A minibinder for the FliG C-terminal domain, one variant at a time

The target is the flagellar motor switch protein FliG C-terminal domain-containing protein from Marispirochaeta.

Target sequence: MTRKSPFPERELARLLMALPRIEIQNRLLKVSDRELALAMLNLDENERSGIYAAVSPEKIRRLREELSMLRRLRLHREDYLTALARVISVLEGRPYTEVLRSYIRPRGRRPG

Starting binder sequence: SEEEDEALAEQAEEIMRSIAERVGLNGDEFLKFLKSLPDEEKAAVTRNFLASDEVTPEERAVLEAYLERVEARI

Predicted starting complex, target first:
Amino acid sequence: MTRKSPFPERELARLLMALPRIEIQNRLLKVSDRELALAMLNLDENERSGIYAAVSPEKIRRLREELSMLRRLRLHREDYLTALARVISVLEGRPYTEVLRSYIRPRGRRPG
Amino acid sequence: SEEEDEALAEQAEEIMRSIAERVGLNGDEFLKFLKSLPDEEKAAVTRNFLASDEVTPEERAVLEAYLERVEARI
């Protein structure tokens, strides 16, 4: 029995195992290769295979190039979490703003 | 026949393993994941591969035959 995780990367992994490949493929059309590669950064190989099996070989090649480039960049955590929220949003069918509020809090807007 | 279906499945799986390696994946890990899928999911993966320019004409013929057999079982 799978419990819903408070960590967004674990929620993504759960969705990749729960949804059929065709649904994942269709929903991922709404996100860019860069957003998807960012969302994949903390997935293990088996979890990443859930995406690779849902997309074309050409997209796999592009995603691997994006991942290679991202490893050379000094990534901002907010960029990672934003991309992760967008991917979760399209996979769950929930509005992006609801997903963002669940995992990402604006910096400096809530003093004290 | 059942033996022909098994041979076709093995051939199709090896083709998809090979394509996965050509695009930079670990083919064995990808194949392990593919084998874990039910037929409906295997059909979806096969369709994604058939839509690709990475597939040679000879590979395409095998994958198309495989897809027809998988879809007949669903």

Every structure and every outcome below is computed by a structure prediction model; nothing has been measured in an assay.

Problem: What happens when the starting design takes two mutations, E29D and S52R? The binder's Glu29, on helix 2, lies close to the target's Glu45, so two negative charges face each other. The binder's Ser52, in a loop, rests against the target's Pro57 and hydrogen-bonds to its Glu58.

Solution: The variant ranks far lower, and the starting design remains the best design so far. The model finds no dependable placement for it, so no new contacts can be read. One possible reason is size: arginine is much bulkier than serine, in a spot where serine already fits. E29D keeps the negative charge, but the pair cannot be separated.

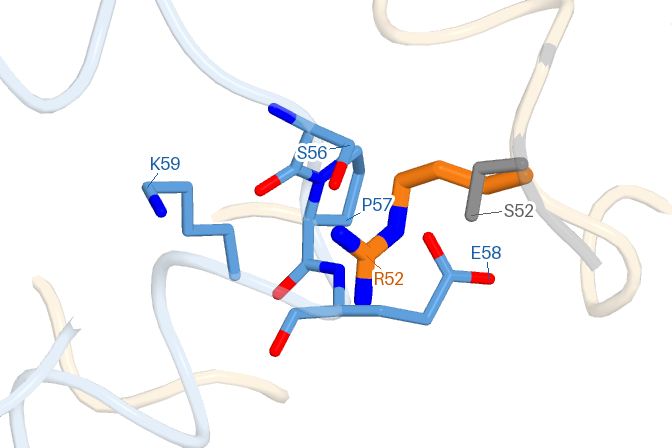
Close-up of S52R laid onto the starting design's pose, with the old side chain gray, the new one orange and the target's Ser56, Pro57, Glu58 and Lys59 blue. In every panel, a dashed line is a polar contact in that particular model; the text counts only contacts that most of the models share.

Problem: Can the greasy contacts of the first helix and the loop after it be changed with I19F and L25K? The binder's Ile19 sits against the target's Pro57. The binder's Leu25 covers more ground, touching the target's Tyr52, Ile60 and Arg64.

Solution: Together these mutations are predicted to be severely damaging, and neither is kept. The interface is not modelled with any confidence. Lysine brings a positive charge to a place near the target's Arg64, also positive, which may contribute. The part played by phenylalanine at 19 stays open.

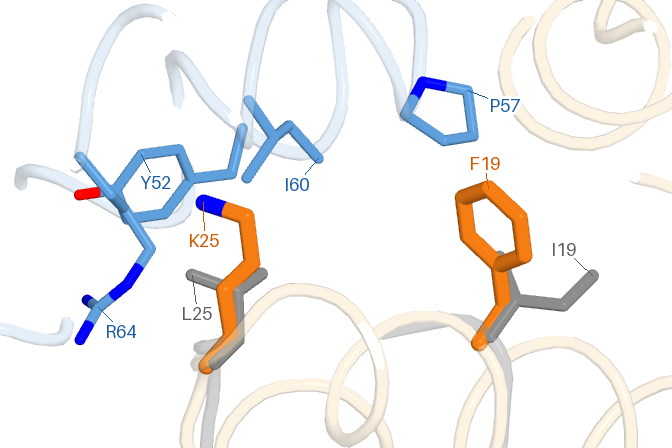
Close-up of L25K and I19F laid onto the earlier design's pose, with the target's Tyr52, Pro57, Ile60 and Arg64.

Problem: How does the interface respond to V23I and N48E? The binder's Val23, on helix 1, packs against the target's Pro57, Ile60 and Arg61. The binder's Asn48, on helix 3, hydrogen-bonds to the target's Gln25 and to the backbone of its Ala54, and also touches Val55.

Solution: Predicted affinity decreases by a large margin, so the starting design stays in front. Again there is no trustworthy pose to inspect. V23I is a modest change between two greasy residues, whereas N48E swaps a neutral polar side chain for a negatively charged one. That makes N48E the likelier culprit, though this pair alone cannot show it.

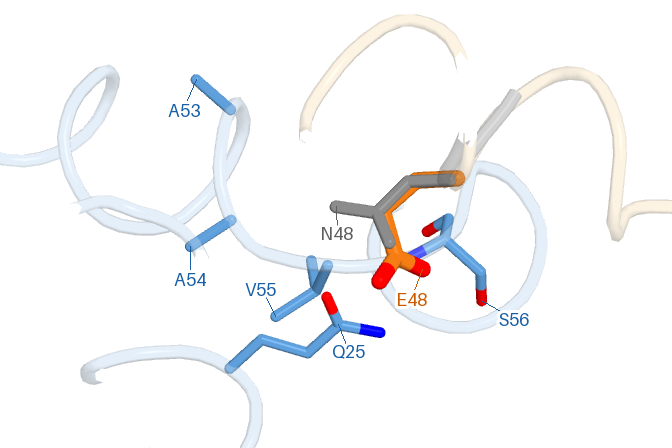
Close-up of N48E laid onto the earlier design's pose, with the target's Gln25, Ala53, Ala54, Val55 and Ser56.

Problem: What do A7E and E29P do together? The binder's Ala7, on helix 1, has no steady contact with the target. Glu29 is the residue on helix 2 whose negative charge lies near the target's Glu45.

Solution: This variant ranks higher and becomes the best design so far, carrying both mutations forward. Pro29 now packs on the target's Glu45, and the binder's Phe33 gains a contact with Arg21. Removing a negative charge from beside Glu45 plausibly helps. Glu7 still touches nothing on the target, so the contacts do not show whether it contributes.

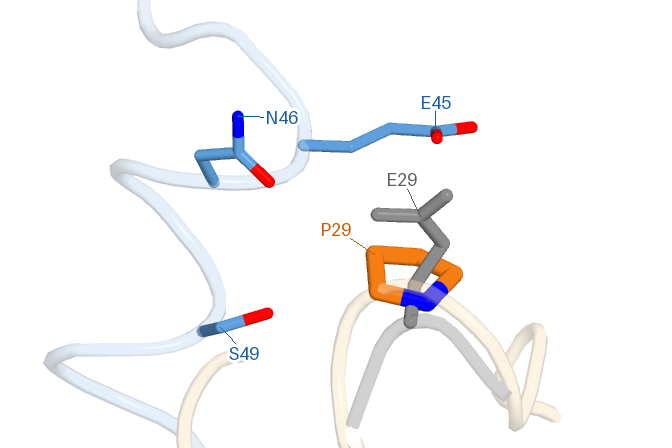
Close-up of E29P, with the target's Glu45, Asn46 and Ser49.

Problem: Is there room for a slightly larger greasy side chain at position 45? The mutation is V45L, on helix 3, where the binder's Val45 packs against the target's Ala53.

Solution: The variant is expected to be a much weaker binder, and valine stays. No confident arrangement emerges, so the fate of the Ala53 contact is unknown. Both residues are greasy, which points to size or shape rather than polarity: leucine is one carbon larger and may not fit as well against this surface.

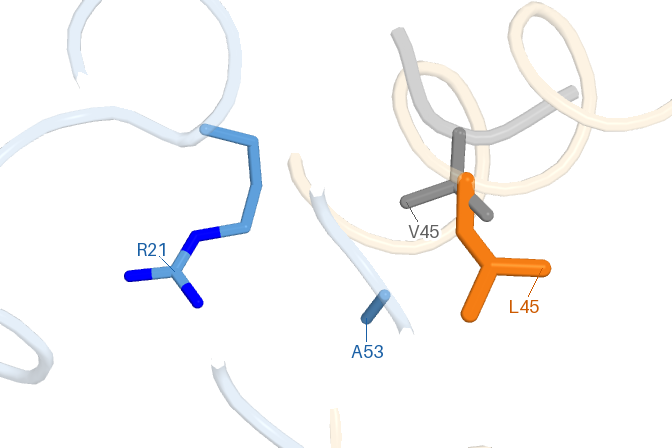
Close-up of V45L, with the target's Arg21 and Ala53.

Problem: Does the charge at position 41 matter? E41M replaces the binder's Glu41, on helix 3, with an uncharged side chain of similar length. Glu41 packs on the target's Pro20 and Arg21, forms a salt bridge with Arg21, and hydrogen-bonds to that residue's backbone.

Solution: Predicted binding is far weaker, and the best design so far is unchanged. Met41 still lies against Arg21, and the binder's Asn48 picks up contact with Gln25, but the salt bridge and hydrogen bond are gone. The likely reason is the lost charge, since methionine cannot pair with a positive arginine.

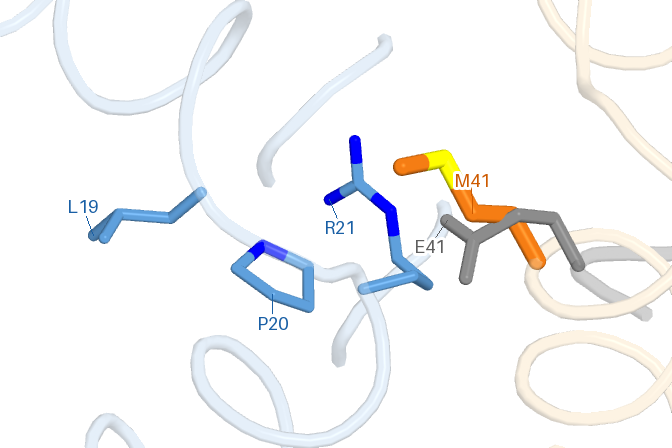
Close-up of E41M, with the target's Leu19, Pro20 and Arg21.

Problem: What does N48E do by itself? In the best design so far, the binder's Asn48 hydrogen-bonds to the backbone of the target's Val55.

Solution: On its own, the mutation is predicted to be strongly damaging, so asparagine remains. The model offers no reliable pose. Glutamate is longer and negatively charged, and either property could upset a site that suits a compact, neutral polar side chain. This result also shows that N48E is enough to cause a steep fall without V23I, whose own effect is still unknown.

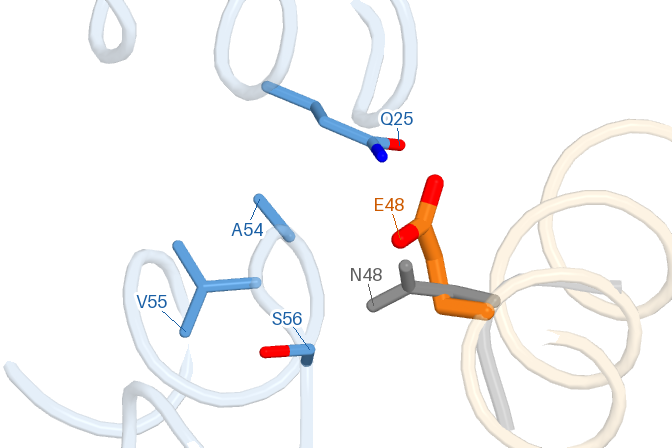
Close-up of N48E laid onto the earlier design's pose, with the target's Gln25, Ala54, Val55 and Ser56.

Problem: Could an aromatic ring do the work of the binder's Val23? V23Y is the only mutation here. Val23 packs on the target's Pro57, Ile60 and Arg61 from helix 1.

Solution: The variant ranks far lower and valine is retained. With no pose to trust, the new contacts cannot be described. Tyrosine is much larger than valine and carries a polar hydroxyl, so crowding at this greasy contact is a reasonable guess.

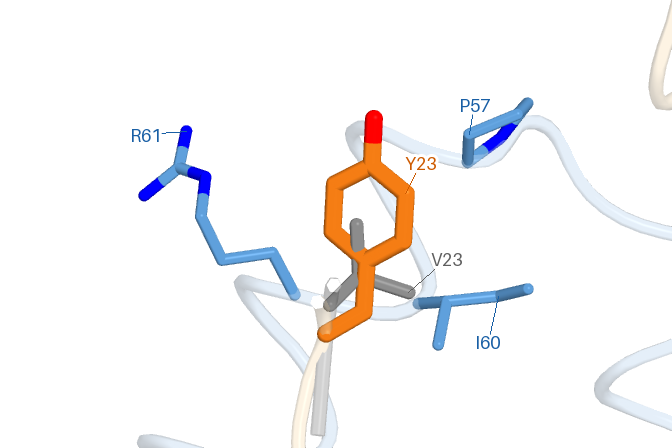
Close-up of V23Y, with the target's Pro57, Ile60 and Arg61.

Problem: What follows from A44Q and D53K? In the best design so far, the binder's Ala44, on helix 3, makes no steady contact with the target. The binder's Asp53, in a loop, hydrogen-bonds through its backbone to the target's Glu58, while its negative side chain lies close to that same negative residue.

Solution: The pair is predicted to be advantageous, and both mutations enter the new best design so far. Gln44 packs on the target's Arg21 and Ile22 and hydrogen-bonds to Gln25. Lys53 keeps the backbone hydrogen bond to Glu58. New polar contact at 44 and relief of like charges at 53 both fit the gain, but their shares are not separated.

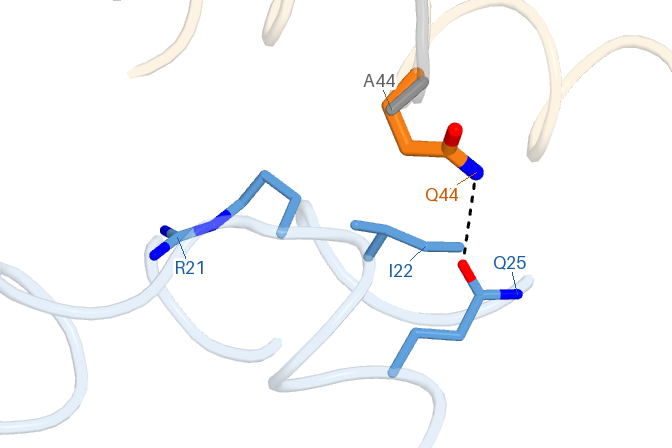
Close-up of A44Q, with the target's Arg21, Ile22 and Gln25.

Problem: Can smaller or differently shaped polar residues serve at two contact points? The mutations are F33T and S52N. The binder's Phe33, on helix 2, packs on the target's Ser49, Gly50 and Ala53. Ser52 touches Pro57 and hydrogen-bonds to Glu58.

Solution: Predicted affinity falls sharply, and neither mutation is adopted. The interface cannot be placed with confidence. Threonine is much smaller than phenylalanine and lacks its ring, so lost greasy surface is a plausible cause. S52N may add to the damage, but nothing here isolates it.

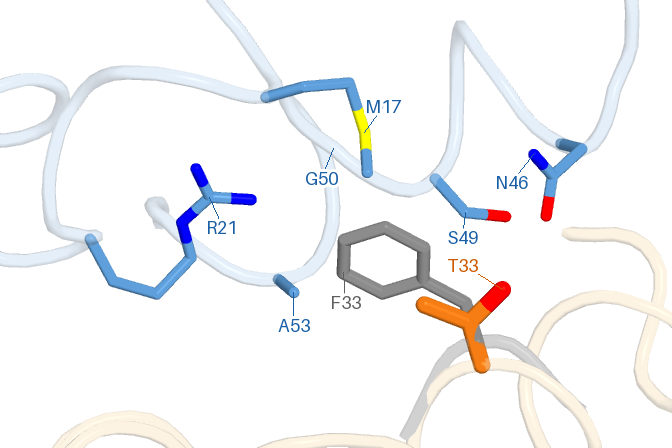
Close-up of F33T laid onto the earlier design's pose, with the target's Met17, Arg21, Asn46, Ser49, Gly50 and Ala53.

Problem: Are two loop positions that bond through their backbones free to change side chains? This variant carries G24E and K53M. The binder's Gly24 forms a backbone hydrogen bond to the target's Arg64, and Lys53 forms one to Glu58.

Solution: Apparently not in this combination: it is expected to be a far weaker binder, and the best design so far holds its place. No usable pose remains to show whether either bond survives. Glycine is unusually flexible, so giving position 24 a side chain may strain the loop. K53M also removes a positive charge near Glu58, and the two effects stay tangled.

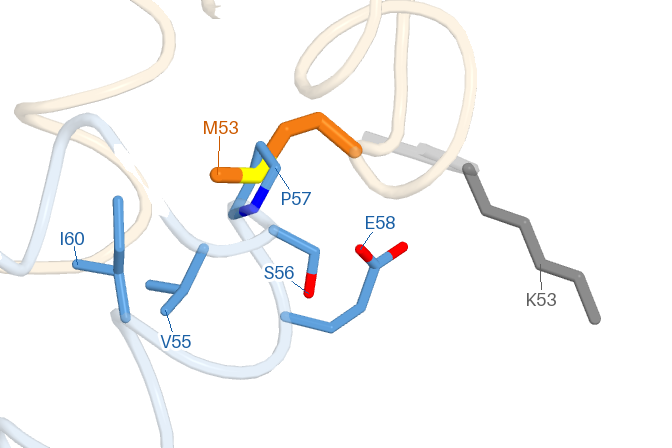
Close-up of K53M laid onto the earlier design's pose, with the target's Val55, Ser56, Pro57, Glu58 and Ile60.

Problem: How do R22A and E54K affect the binder's contacts around the target's Arg61? The binder's Arg22, on helix 1, only grazes that residue. The binder's Glu54, in a loop, forms a salt bridge with it and packs on Pro57, though it also lies near the negative Glu58.

Solution: The variant ranks lower, a plain loss rather than a collapse, and is set aside. Ala22 has no steady contact with the target. Lys54 now places its positive charge close to Arg61, while the binder's Asn48 gains contact with Val55. Replacing an attraction with a repulsion at 54 likely explains much of the loss, though R22A came along with it.

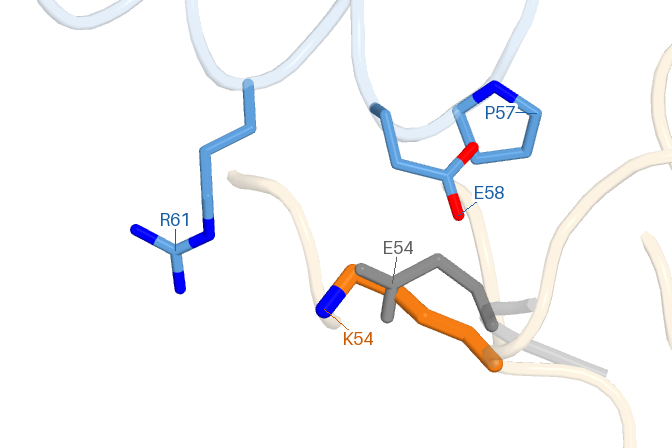
Close-up of E54K, with the target's Pro57, Glu58 and Arg61.

Problem: What if Gly24 becomes positively charged and Phe49 gains a hydroxyl? The mutations are G24R and F49Y. Gly24 holds its backbone hydrogen bond to the target's Arg64, and the binder's Phe49, on helix 3, packs on the target's Pro57.

Solution: Predicted binding is weaker, so both original residues stay. Arg24 keeps the backbone hydrogen bond, and Tyr49 still packs on Pro57. Elsewhere, the binder's Leu25 loses Arg64 and Gln44 loses Arg21. A second arginine near Arg64 may introduce repulsion, but the loss cannot be pinned on either mutation.

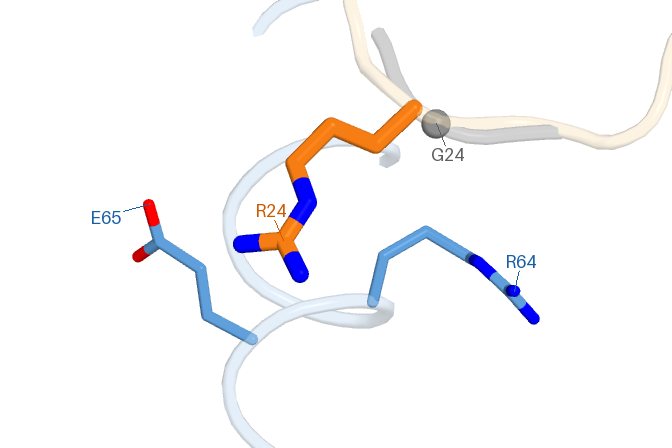
Close-up of G24R, with the target's Arg64 and Glu65.

Problem: Does position 49 need an aromatic ring, or merely something greasy? F49I tests the question alone, replacing the ring that rests against the target's Pro57.

Solution: Isoleucine is predicted to be severely damaging, and phenylalanine remains. The binding pose is no longer dependable. Since isoleucine is also greasy, the likely lack is the size and flat face of the aromatic ring, which commonly pairs well with proline.

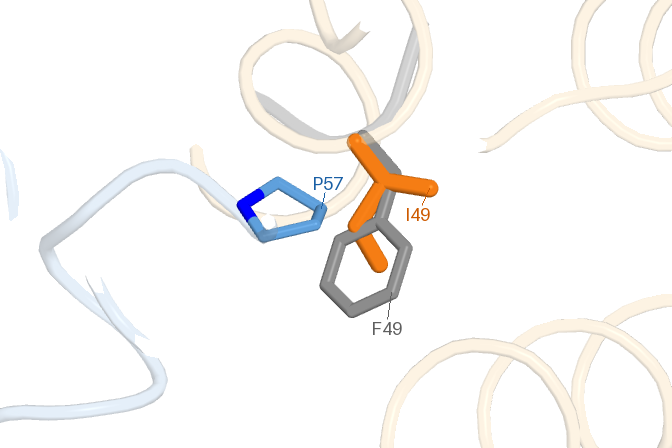
Close-up of F49I laid onto the earlier design's pose, with the target's Pro57.

Problem: Can helix 1 accept a proline at position 22? The mutation is R22P. Arg22 makes only a faint contact with the target's Arg61.

Solution: It is predicted to be tolerated: the variant ranks about level with the best design so far, which is kept. Pro22 makes a faint contact with Arg64. The binder's Ala20 and Phe30 gain backbone hydrogen bonds, to the target's Arg64 and Ser49 respectively, while Val23 loses Pro57, Ile60 and Arg61. These gains and losses may roughly cancel.

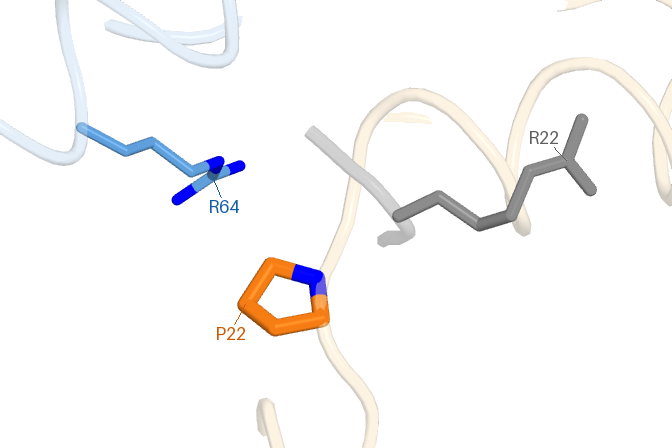
Close-up of R22P, the old binder laid onto the new pose, with the target's Arg64.

Problem: How much side chain does position 25 need? L25A trims the binder's Leu25, which packs on the target's Tyr52, Ile60 and Arg64.

Solution: The smaller residue ranks higher, and L25A joins the best design so far. Ala25 retains only Tyr52 of the three contacts. Around it, the binder's Asn26 now packs on Glu45, Pro29 on Asn46, and Phe30 forms a backbone hydrogen bond to Ser49. A smaller side chain may let these neighbors sit closer, which would repay the lost contacts.

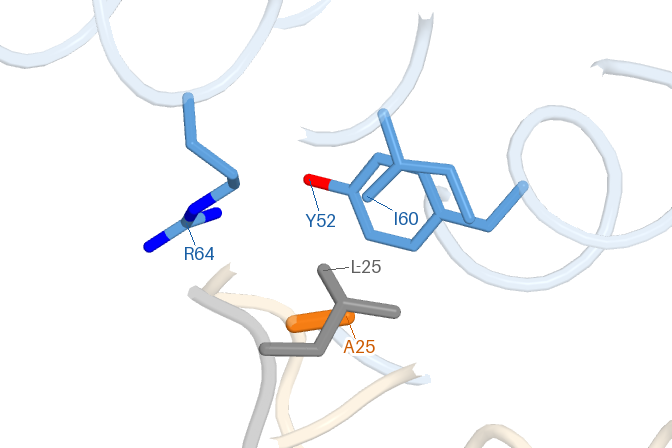
Close-up of L25A, with the target's Tyr52, Ile60 and Arg64.

Problem: What is the result of A25L with F33S? The first restores leucine where Ala25 touches the target's Tyr52. The second shortens the binder's Phe33, which now packs on Arg21, Ser49, Gly50 and Ala53.

Solution: The variant ranks far lower, and both mutations are rejected. The binder shifts: Leu25 just grazes the target's Phe7 and Glu9, Ser33 has no steady contact, and the recent gains at Asn26, Pro29 and Phe30 disappear. A25L alone would simply recreate the previous best design, which held its pose, so losing the large greasy ring at 33 probably accounts for much of the fall.

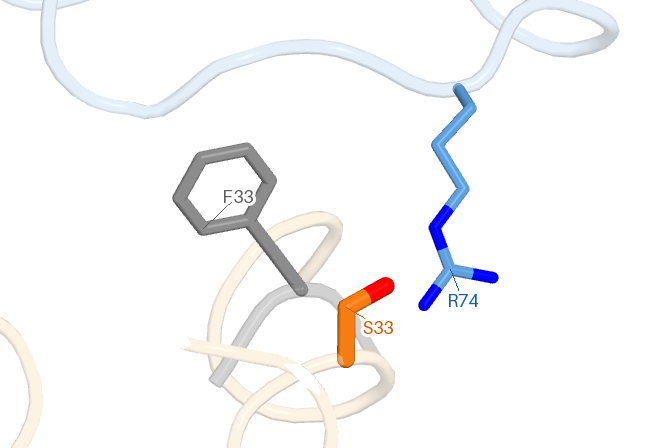
Close-up of F33S, the old binder laid onto the new pose, with the target's Arg74.

Problem: Can the surroundings of the target's Arg21 be rebuilt with L37W and E41D? The binder's Leu37, in a loop, packs on Arg21. Glu41 adds its salt bridge to Arg21, its hydrogen bond to that residue's backbone, and contact with Pro20.

Solution: Predicted affinity drops heavily, leaving the best design so far untouched. The binder adopts a different pose, in which Trp37 packs on the target's Arg77 and Asp41 forms salt bridges with Arg77 and Arg105. Aspartate keeps the charge but is shorter, and tryptophan is far bulkier; either could disfavor the original arrangement.

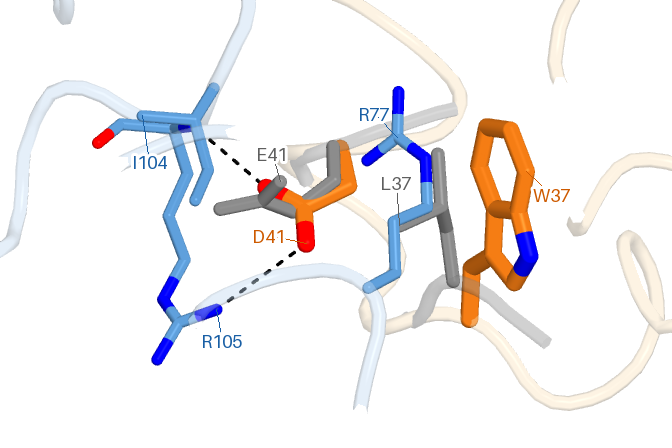
Close-up of E41D and L37W, the old binder laid onto the new pose, with the target's Arg77, Ile104 and Arg105.

Problem: Does swapping ring and non-ring residues between positions 30 and 37 work? The mutations are F30L and L37F. The binder's Phe30, on helix 2, packs on the target's Tyr52 and Ala53 and bonds through its backbone to Ser49. Leu37 packs on Arg21.

Solution: The exchange is predicted to be highly damaging and is not taken up. Leu30 still touches Tyr52 and Ala53 but loses the bond to Ser49. Phe37 reaches both Arg21 and Ala53, while Phe33 loses those same two residues and Glu41 loses its hydrogen bond to the Arg21 backbone. The larger ring at 37 may displace its neighbors, though F30L could matter equally.

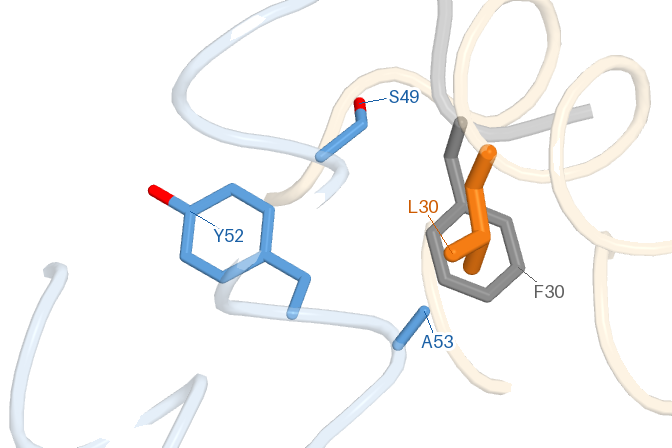
Close-up of F30L, with the target's Ser49, Tyr52 and Ala53.

The overall best is therefore the design that took L25A, which also carries A7E, E29P, A44Q and D53K. It ranks far higher than the starting design, and its interface is modelled with confidence.

Final binder sequence: SEEEDEELAEQAEEIMRSIAERVGANGDPFLKFLKSLPDEEKAQVTRNFLASKEVTPEERAVLEAYLERVEARI

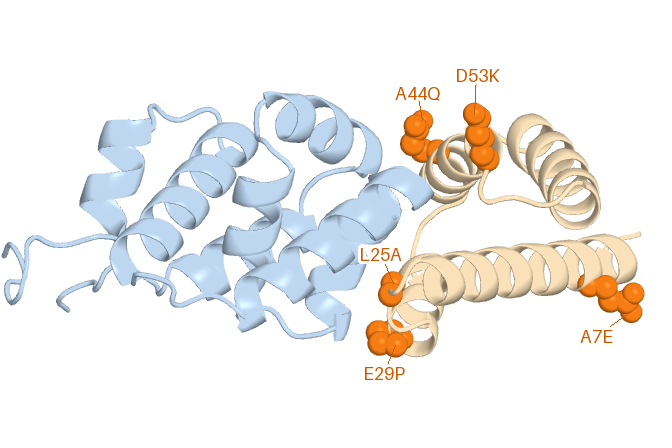
The whole final complex, with the target pale blue, the binder pale orange, and the side chains that differ from the start shown as orange spheres.

What does this target want from a binder? The predictions favor a greasy core with well-placed charges around it. Position 49 calls for phenylalanine against the target's Pro57; isoleucine fails there alone, while tyrosine was tried only with G24R. Position 33 also appears to need a large aromatic ring, since both small polar replacements came with steep losses, though each had a partner mutation. Valine suits positions 23 and 45, where tyrosine and leucine respectively fail on their own. At 25, alanine is favored over leucine, so more contact is not always better.

Charge should complement the target. Glutamate at 41 answers Arg21, and removing its charge is costly. Glutamate at 54 answers Arg61, and lysine there probably hurts. Near the target's own glutamates, the favored changes remove negative charge: proline at 29 beside Glu45 and lysine at 53 beside Glu58, although each arrived with another mutation. Position 48 wants neutral asparagine, not glutamate, and glutamine at 44 offers useful polar contact.

The designs to avoid are those that crowd the small greasy positions, strip the ring from 49, or put like charges together. Position 22 looks forgiving, at least toward proline. The separate effects of changes at 19, 24, 30, 37 and 52 remain unresolved, so keeping their present residues is the cautious choice.